The target is TsaE, a tRNA threonylcarbamoyladenosine biosynthesis protein from the Terrabacteria group.

Target sequence: MELVSDSAEETRAIGRRLAAGLRAGDVLLLHGDLGAGKTTFTQGIATGLGIAGPVPSPTFTLVNEYTGAGHLSLYHLDLYRLSGLSETASLGYEEYLEPTDGITVVEWPERAGLLLPETYLLVSLVAGCGAIHRLEFATVGDDASASRWQRALAGDAAP

Starting minibinder sequence: RRAKGLLRFYLVFDRRRGDDEVVAIAEAVLADDELTDEFEDAFRRENGLVAHFVSPDEAYEGIARLLREFQRAR

Predicted starting complex, target first:
């Protein structure tokens, strides 16, 4: 599925719309160059979960945690620095990539290697001309999760 | 840790590159749990748990190389 956004506000609206179909255990992988809209999209998700304030990329902290209005946690990961950790320390991030009480949004999923779960939503963000951004969504894993995410993106919230 | 999530991740990128050999190897590995386990061991031996790639292109080329080496070693 592909969506086109003409502004930061539209990118946030897409994230907010997707948030209505997210539930505990969901993992979103965000792939895109610097400036492609990853942080803007993540802020939209956070707003849809009832999280106030900015949700900056945690490049140096590796993970930031937030709690939404319904007590659904948001784990925001940036895995750019992950390859510098020992295998034991890297395993400490396994729980974030298989969350039980929230959802996880991952930047730099290329670094995750064998930590990747079997089910996730891959979001590819590509900057176009001017303020235009292209968002491509690829579902991986079980059909029930794929259907739920696709309905949310189409504006049909809930299973 | 299962290599299935990893292989499925990189197959999304390959669909845009059109490398039929890599796709065929990856799909064969995914279809057989024993081959998936063997590929996972090969990946861990070379990289450890996580990948050292810094870009999608570098990640794809690294996985493609491992898949070709895995196929030749069999």
């Amino acid at each position: 599925m592909e969506l086109v956004s003409d502004s930061a506000e539209e990118t946030r609206a897409i994230g907010r719309r997707l948030a209505a179909g997210l539930r505990a255990g969901d993992v979103l992988l965000l792939h895109g160059d610097l400036g492609a809209g990853k942080t803007t999209f993540t802020q939209g998700i956070a707003t849809g979960l009832g999280i106030a304030g900015p949700v900056p990329s945690p490049t140096f902290t590796l993970v930031n945690e937030y709690t939404g209005a319904g007590h659904l946690s948001l784990y925001h990961l940036d895995l750019y620095r992950l390859s510098g950790l020992s295998e034991t320390a890297s395993l400490g991030y396994e729980e974030y990539l298989e969350p039980t009480d929230g959802i996880t949004v991952v930047e730099w999923p290329e670094r995750a290697g064998l930590l990747l779960p079997e089910t996730y939503l891959l979001v590819s963000l590509v900057a176009g001309c001017g303020a235009i951004h292209r968002l491509e969504f690829a579902t991986v894993g079980d059909d029930a999760s794929a259907s739920r995410w696709q309905r949310a993106l189409a504006g049909d919230a809930a299973p | 840790r299962r290599a299935k999530g990893l292989l499925r991740f990189y197959l999304v990128f390959d669909r845009r590159r059109g490398d039929d050999e890599v796709v065929a190897i990856a799909e064969a590995v995914l279809a057989d749990d024993e081959l998936t386990d063997e590929f996972e061991d090969a990946f861990r031996r070379e990289n450890g748990l996580v990948a050292h790639f810094v870009s999608p292109d570098e990640a794809y080329e690294g996985i493609a190389r491992l898949l070709r080496e895995f196929q030749r070693a069999r």

All structures and effects on binding here are a prediction model's presumably reasonable guesses, not measurements.

The starting binder is the first template, the design that candidates are made from and compared with. What happens to complex formation with K to R at position 4, D to A at position 14 and A to I at position 59?

It is predicted to be strongly favoured, and this candidate becomes the template. In the binder's first helix, R4 rests against target E118, which K4 only grazes, while position 14 makes no lasting contact either way. In its fourth helix, I59 offers target E110 a larger nonpolar surface than alanine does. Closer packing may help, but no single change can take the credit.

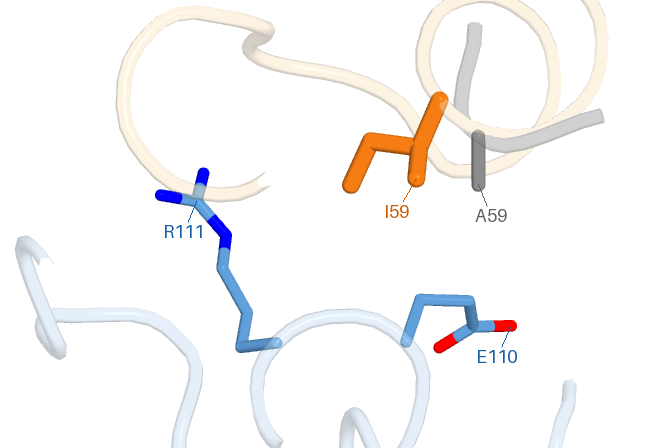
A to I at position 59 beside target E110 and R111, with the old side chain gray, the new one orange and target residues blue. Here and below, any dashes link polar atoms that lie close in one sampled model; only those that persist from model to model count as bonds in the text.

Is there any binding benefit from A to E at position 51?

Neither benefit nor harm is predicted, so the template stays. In this binder loop, alanine sits against target S83, whereas glutamate only brushes target S83, G84, L85 and R111, forming no salt bridge.

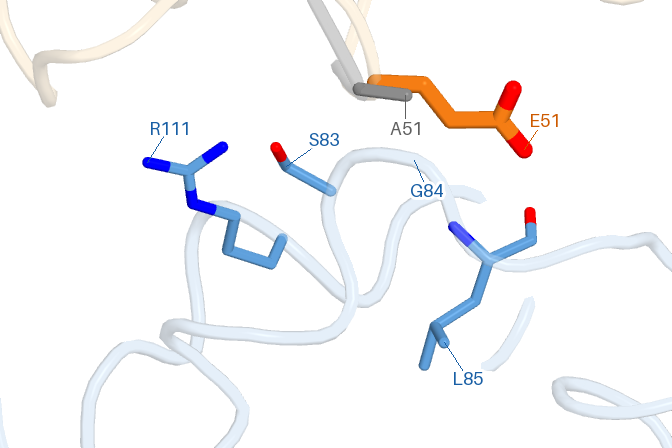
A to E at position 51, with target S83, G84, L85 and R111.

How does predicted affinity respond to V to R at position 54?

It holds steady, and the template is kept. Both residues merely skim target W108 and R111 from the binder loop, suggesting that this side chain contributes little.

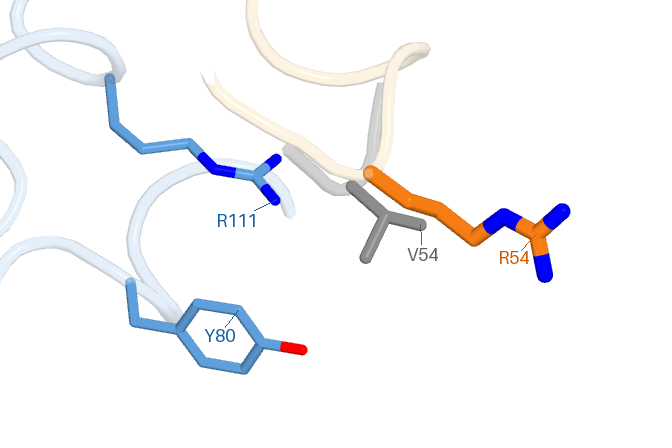
V to R at position 54, with target Y80 and R111.

What does V to H at position 12 do to complex formation?

It is predicted to leave it about the same, and valine stays. From the binder's first helix, V12 touches target L122 and A138, while histidine keeps only L122. New contacts elsewhere, including binder F43 with target L85, may offset the loss.

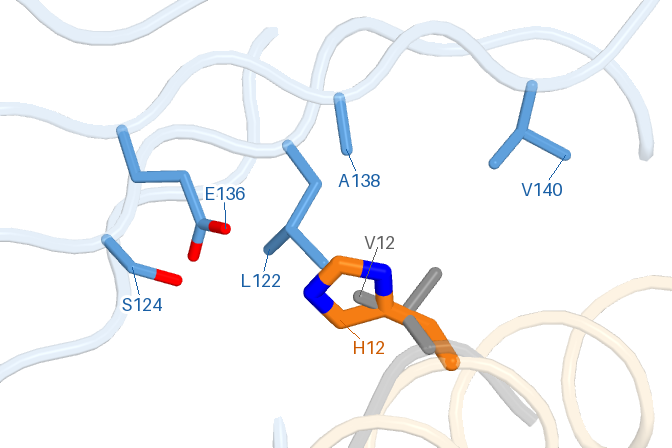
V to H at position 12, with target L122, S124, E136, A138 and V140.

Does binding gain from E to L at position 40?

No, it is a predicted liability and is dropped. Both residues meet target L114 from the binder's third helix, but with leucine, binder R44 loses its own contact there. Pairing two leucines seems attractive, yet the branched side chain may disturb neighbouring packing.

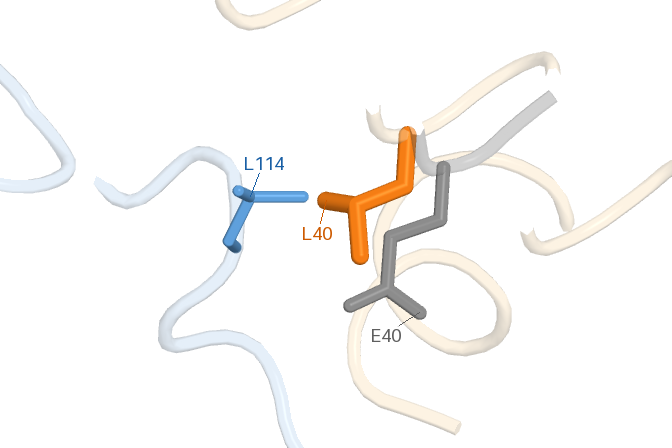
E to L at position 40, with target L114.

Where does predicted affinity go with R to K at position 1, R to L at position 4 and G to R at position 5?

It falls, and the template stands. Binder positions 1 and 4 lose touch with target E118. Binder R5 gains salt bridges to target E98 and E118, but the backbone hydrogen bonds from binder positions 5 and 9 to target Y120 disappear. Glycine may allow a close approach worth more than the new charge pairs, though its role is not isolated.

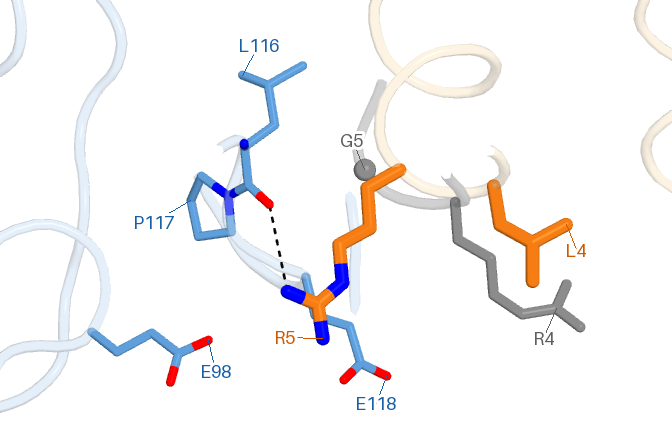
G to R at position 5 and R to L at position 4, with target E98, L116, P117 and E118.

How does complex formation fare with R to W at position 4, R to L at position 16 and I to V at position 59?

It is predicted to be strongly disfavoured, and none is kept. Binder W4 and V59 still reach target E118 and E110, respectively. Leucine, however, cannot reproduce binder R16's hydrogen bond to target S124 or its salt bridge with target E136. That loss is a plausible cause, although the other changes may contribute.

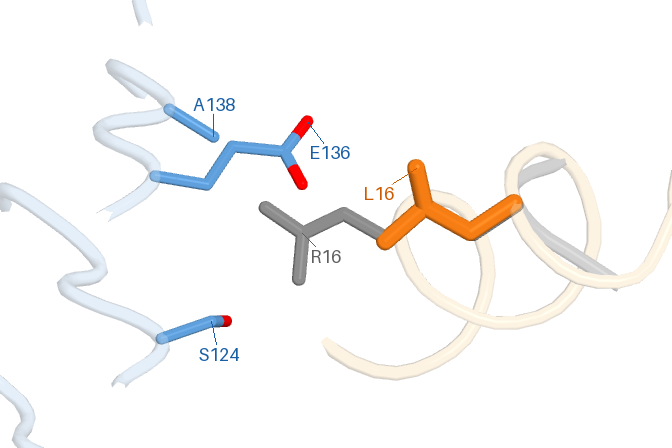
R to L at position 16, with target S124, E136 and A138.

Any binding benefit from P to S at position 56?

None is predicted, nor any harm, and proline stays. In the binder's fourth helix, P56 lies against target H31, W108 and E110. Serine retains only E110 but adds a hydrogen bond to it, perhaps an even trade.

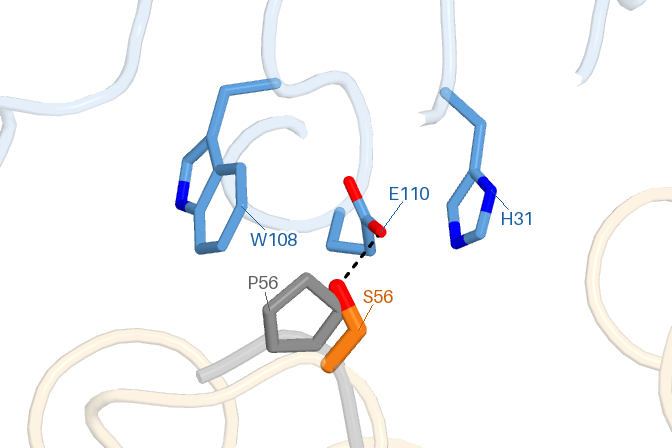
P to S at position 56, with target H31, W108 and E110.

What becomes of predicted affinity with A to Y at position 3, F to I at position 9 and R to M at position 16?

It falls sharply, and the candidate is discarded. It cannot be placed reliably on the target, so its contacts are unknown. In the template, A3 hardly meets the target, but F9 nestles among target L29, P109, E110, L116, Y120 and L122. Removing that aromatic ring along with binder R16's charge probably costs important anchors.

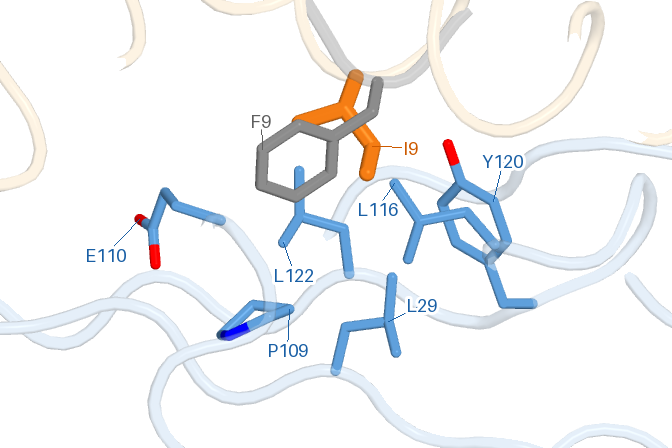
F to I at position 9, overlaid on the template's pose, with target L29, P109, E110, L116, Y120 and L122.

What is the effect of E to A at position 40 on complex formation?

It is predicted to be favoured, and this candidate becomes the template. Alanine still touches target L114, and the backbones of binder A51 and H52 replace that of F53 in hydrogen bonding to target R111. Since alanine outperforms glutamate and leucine does not, small size seems more useful here than hydrophobicity alone.

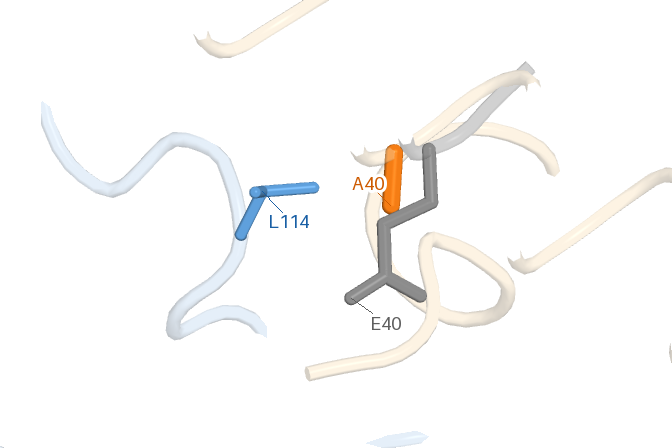
E to A at position 40, with target L114.

Does I to G at position 59 bring a binding benefit?

No benefit and no harm are predicted, so isoleucine remains. Glycine gives up the contact with target E110, while binder L6 gains target L116 and binder L49 gains target E87. A large side chain at position 59 appears dispensable in this template.

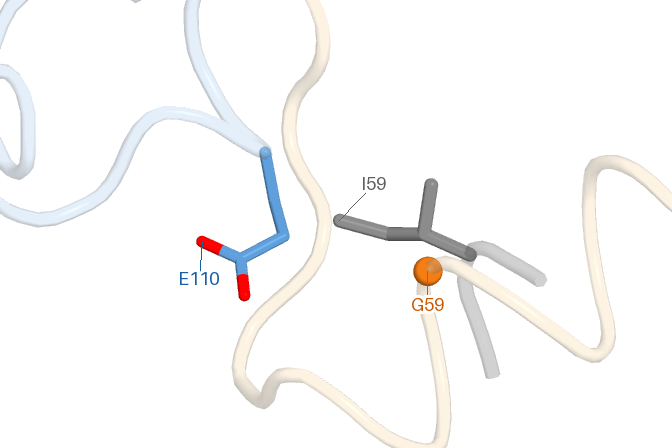
I to G at position 59, with target E110.

With A40 in the template, how does predicted affinity respond to V to H at position 12?

It falls, and valine is retained. Histidine again keeps target L122 and loses A138, this time without the extra packing elsewhere. Compact, nonpolar valine may suit this patch better, but the cost of replacing it depends on the template.

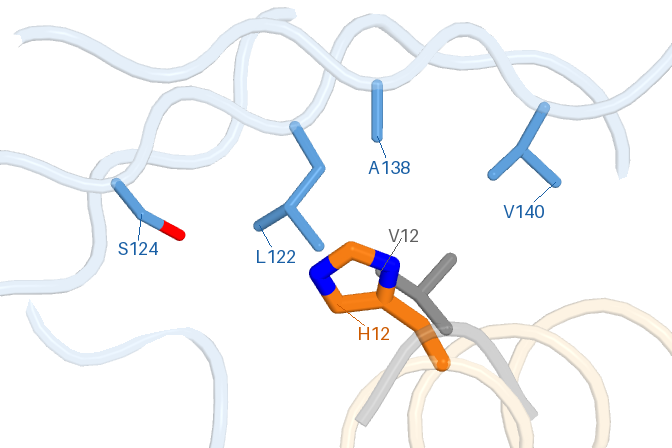
V to H at position 12, with target L122, S124, A138 and V140.

What does I to H at position 63 mean for complex formation?

It is predicted to be disfavoured, so the change is dropped. I63, in the binder's fourth helix, has no lasting target contact, and histidine just grazes target E110. The hydrogen bonding to target R111 reverts from binder A51 and H52 to F53, suggesting an indirect effect on the loop.

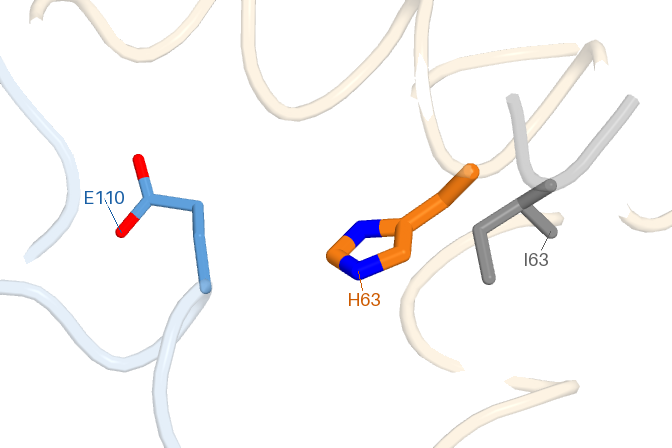
I to H at position 63, with target E110.

Is binding helped by L to S at position 6, R to E at position 8 and V to H at position 12?

No, together they are a large predicted liability and are not kept. Binder S6 adds hydrogen bonds to the target backbone at G113 and L116, and binder E8, like R8, touches target V140. However, binder position 12 loses target A138, and binder F9 loses packing against target Y120. The new polar bonds apparently cannot make up for a less snug first helix.

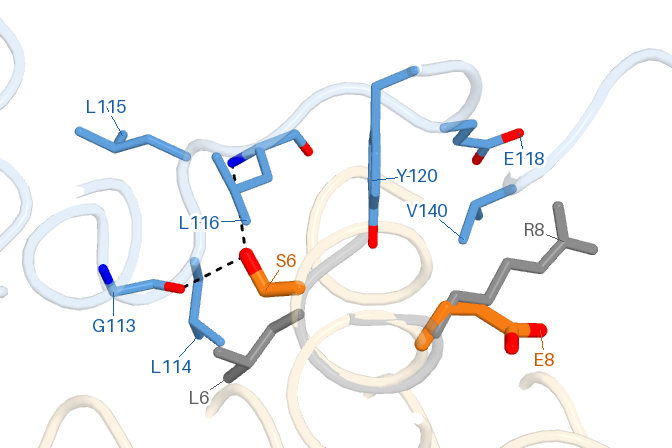
L to S at position 6 and R to E at position 8, with target residues including G113, L114, L116 and V140.

How is predicted affinity affected by A to E at position 51, V to R at position 54 and I to H at position 63?

It falls, and the template stays. None of the new residues holds a target contact, and binder positions 51 and 52 lose their backbone hydrogen bonds to target R111. Binder H63, unfavourable alone, may be enough to explain this.

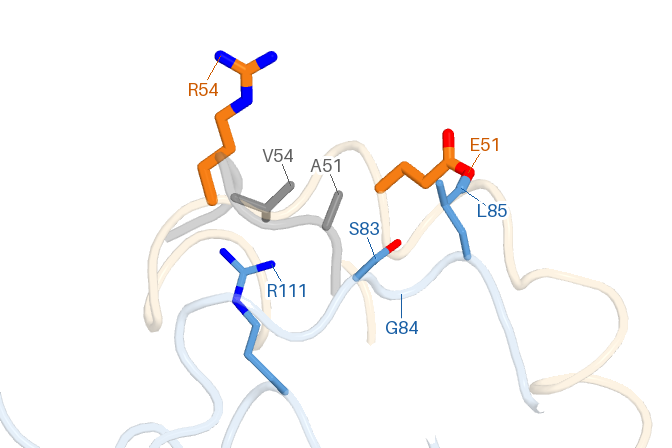
A to E at position 51 and V to R at position 54, with target S83, G84, L85 and R111.

On the current template, what does V to R at position 54 alone do to complex formation?

It is predicted to leave it essentially unaffected, and valine stays. A glancing contact with target R111 becomes a backbone hydrogen bond, but an added bond need not improve a design.

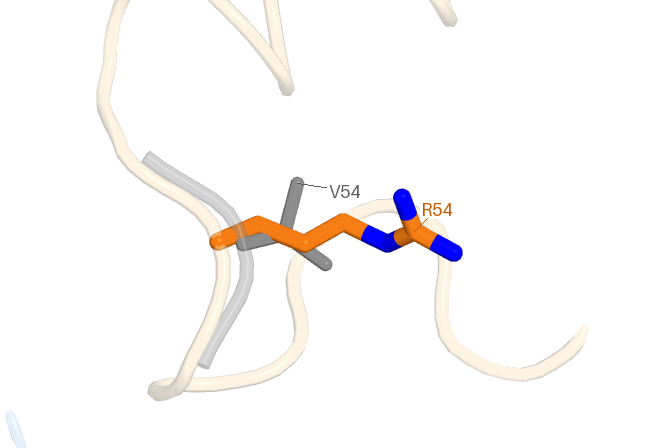
V to R at position 54, with no target residue near enough to be drawn.

Any binding benefit from V to H at position 12, A to E at position 51 and I to H at position 63?

None: the combination is a predicted liability and is set aside. Binder H12 loses target A138, binder E51 swaps the backbone bond to target R111 for contact with target S83, and binder H63 brushes target E110. Each histidine is unfavourable alone on this template, so either could contribute.

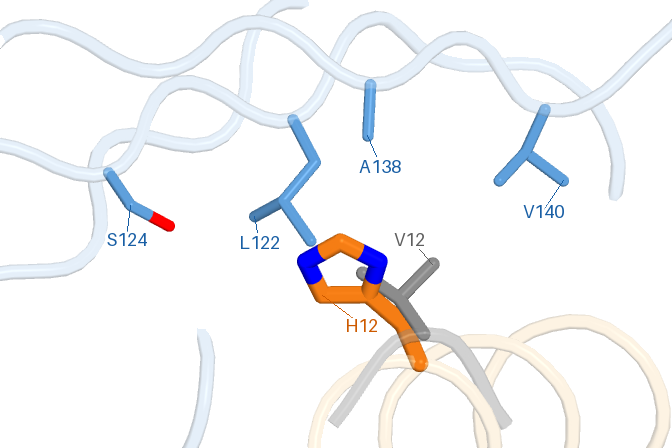
V to H at position 12, with target L122, S124, A138 and V140.

The best design overall carries R4, A14, A40 and I59. It is predicted to bind far better than the start, with a confidently modelled interface.

Final sequence: RRARGLLRFYLVFARRRGDDEVVAIAEAVLADDELTDEFADAFRRENGLVAHFVSPDEIYEGIARLLREFQRAR

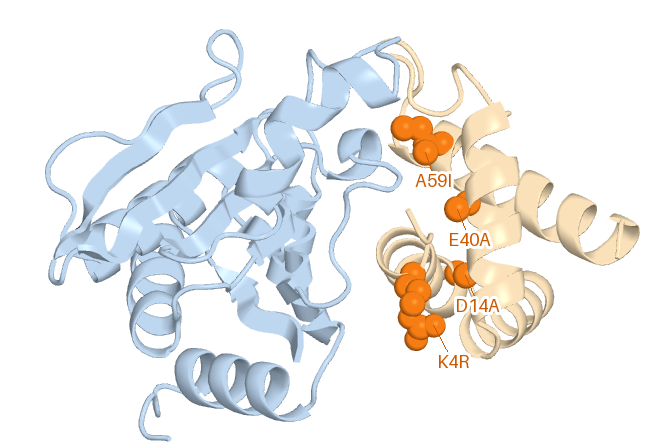
The whole final complex, with the target pale blue, the binder pale orange and side chains that differ from the start as orange spheres.

The predictions favour a binder whose first helix carries much of the interface: tiny G5 beside target Y120, aromatic F9 in a largely hydrophobic pocket, compact nonpolar V12 against target L122 and A138, and positively charged R16 reaching target S124 and E136. Of these, only V12 is tested alone. They also favour a small side chain at binder position 40, joining F43 and R44 around target L114, and a loop whose backbone hydrogen bonds to target R111.

Binder positions 51, 54, 56 and 59 tolerate the single changes tried. The predictions argue against leucine at 40, histidine at 12 or 63, and combinations that crowd position 5, make position 6 polar and 8 acidic, or strip away the ring of F9 or the charge of R16.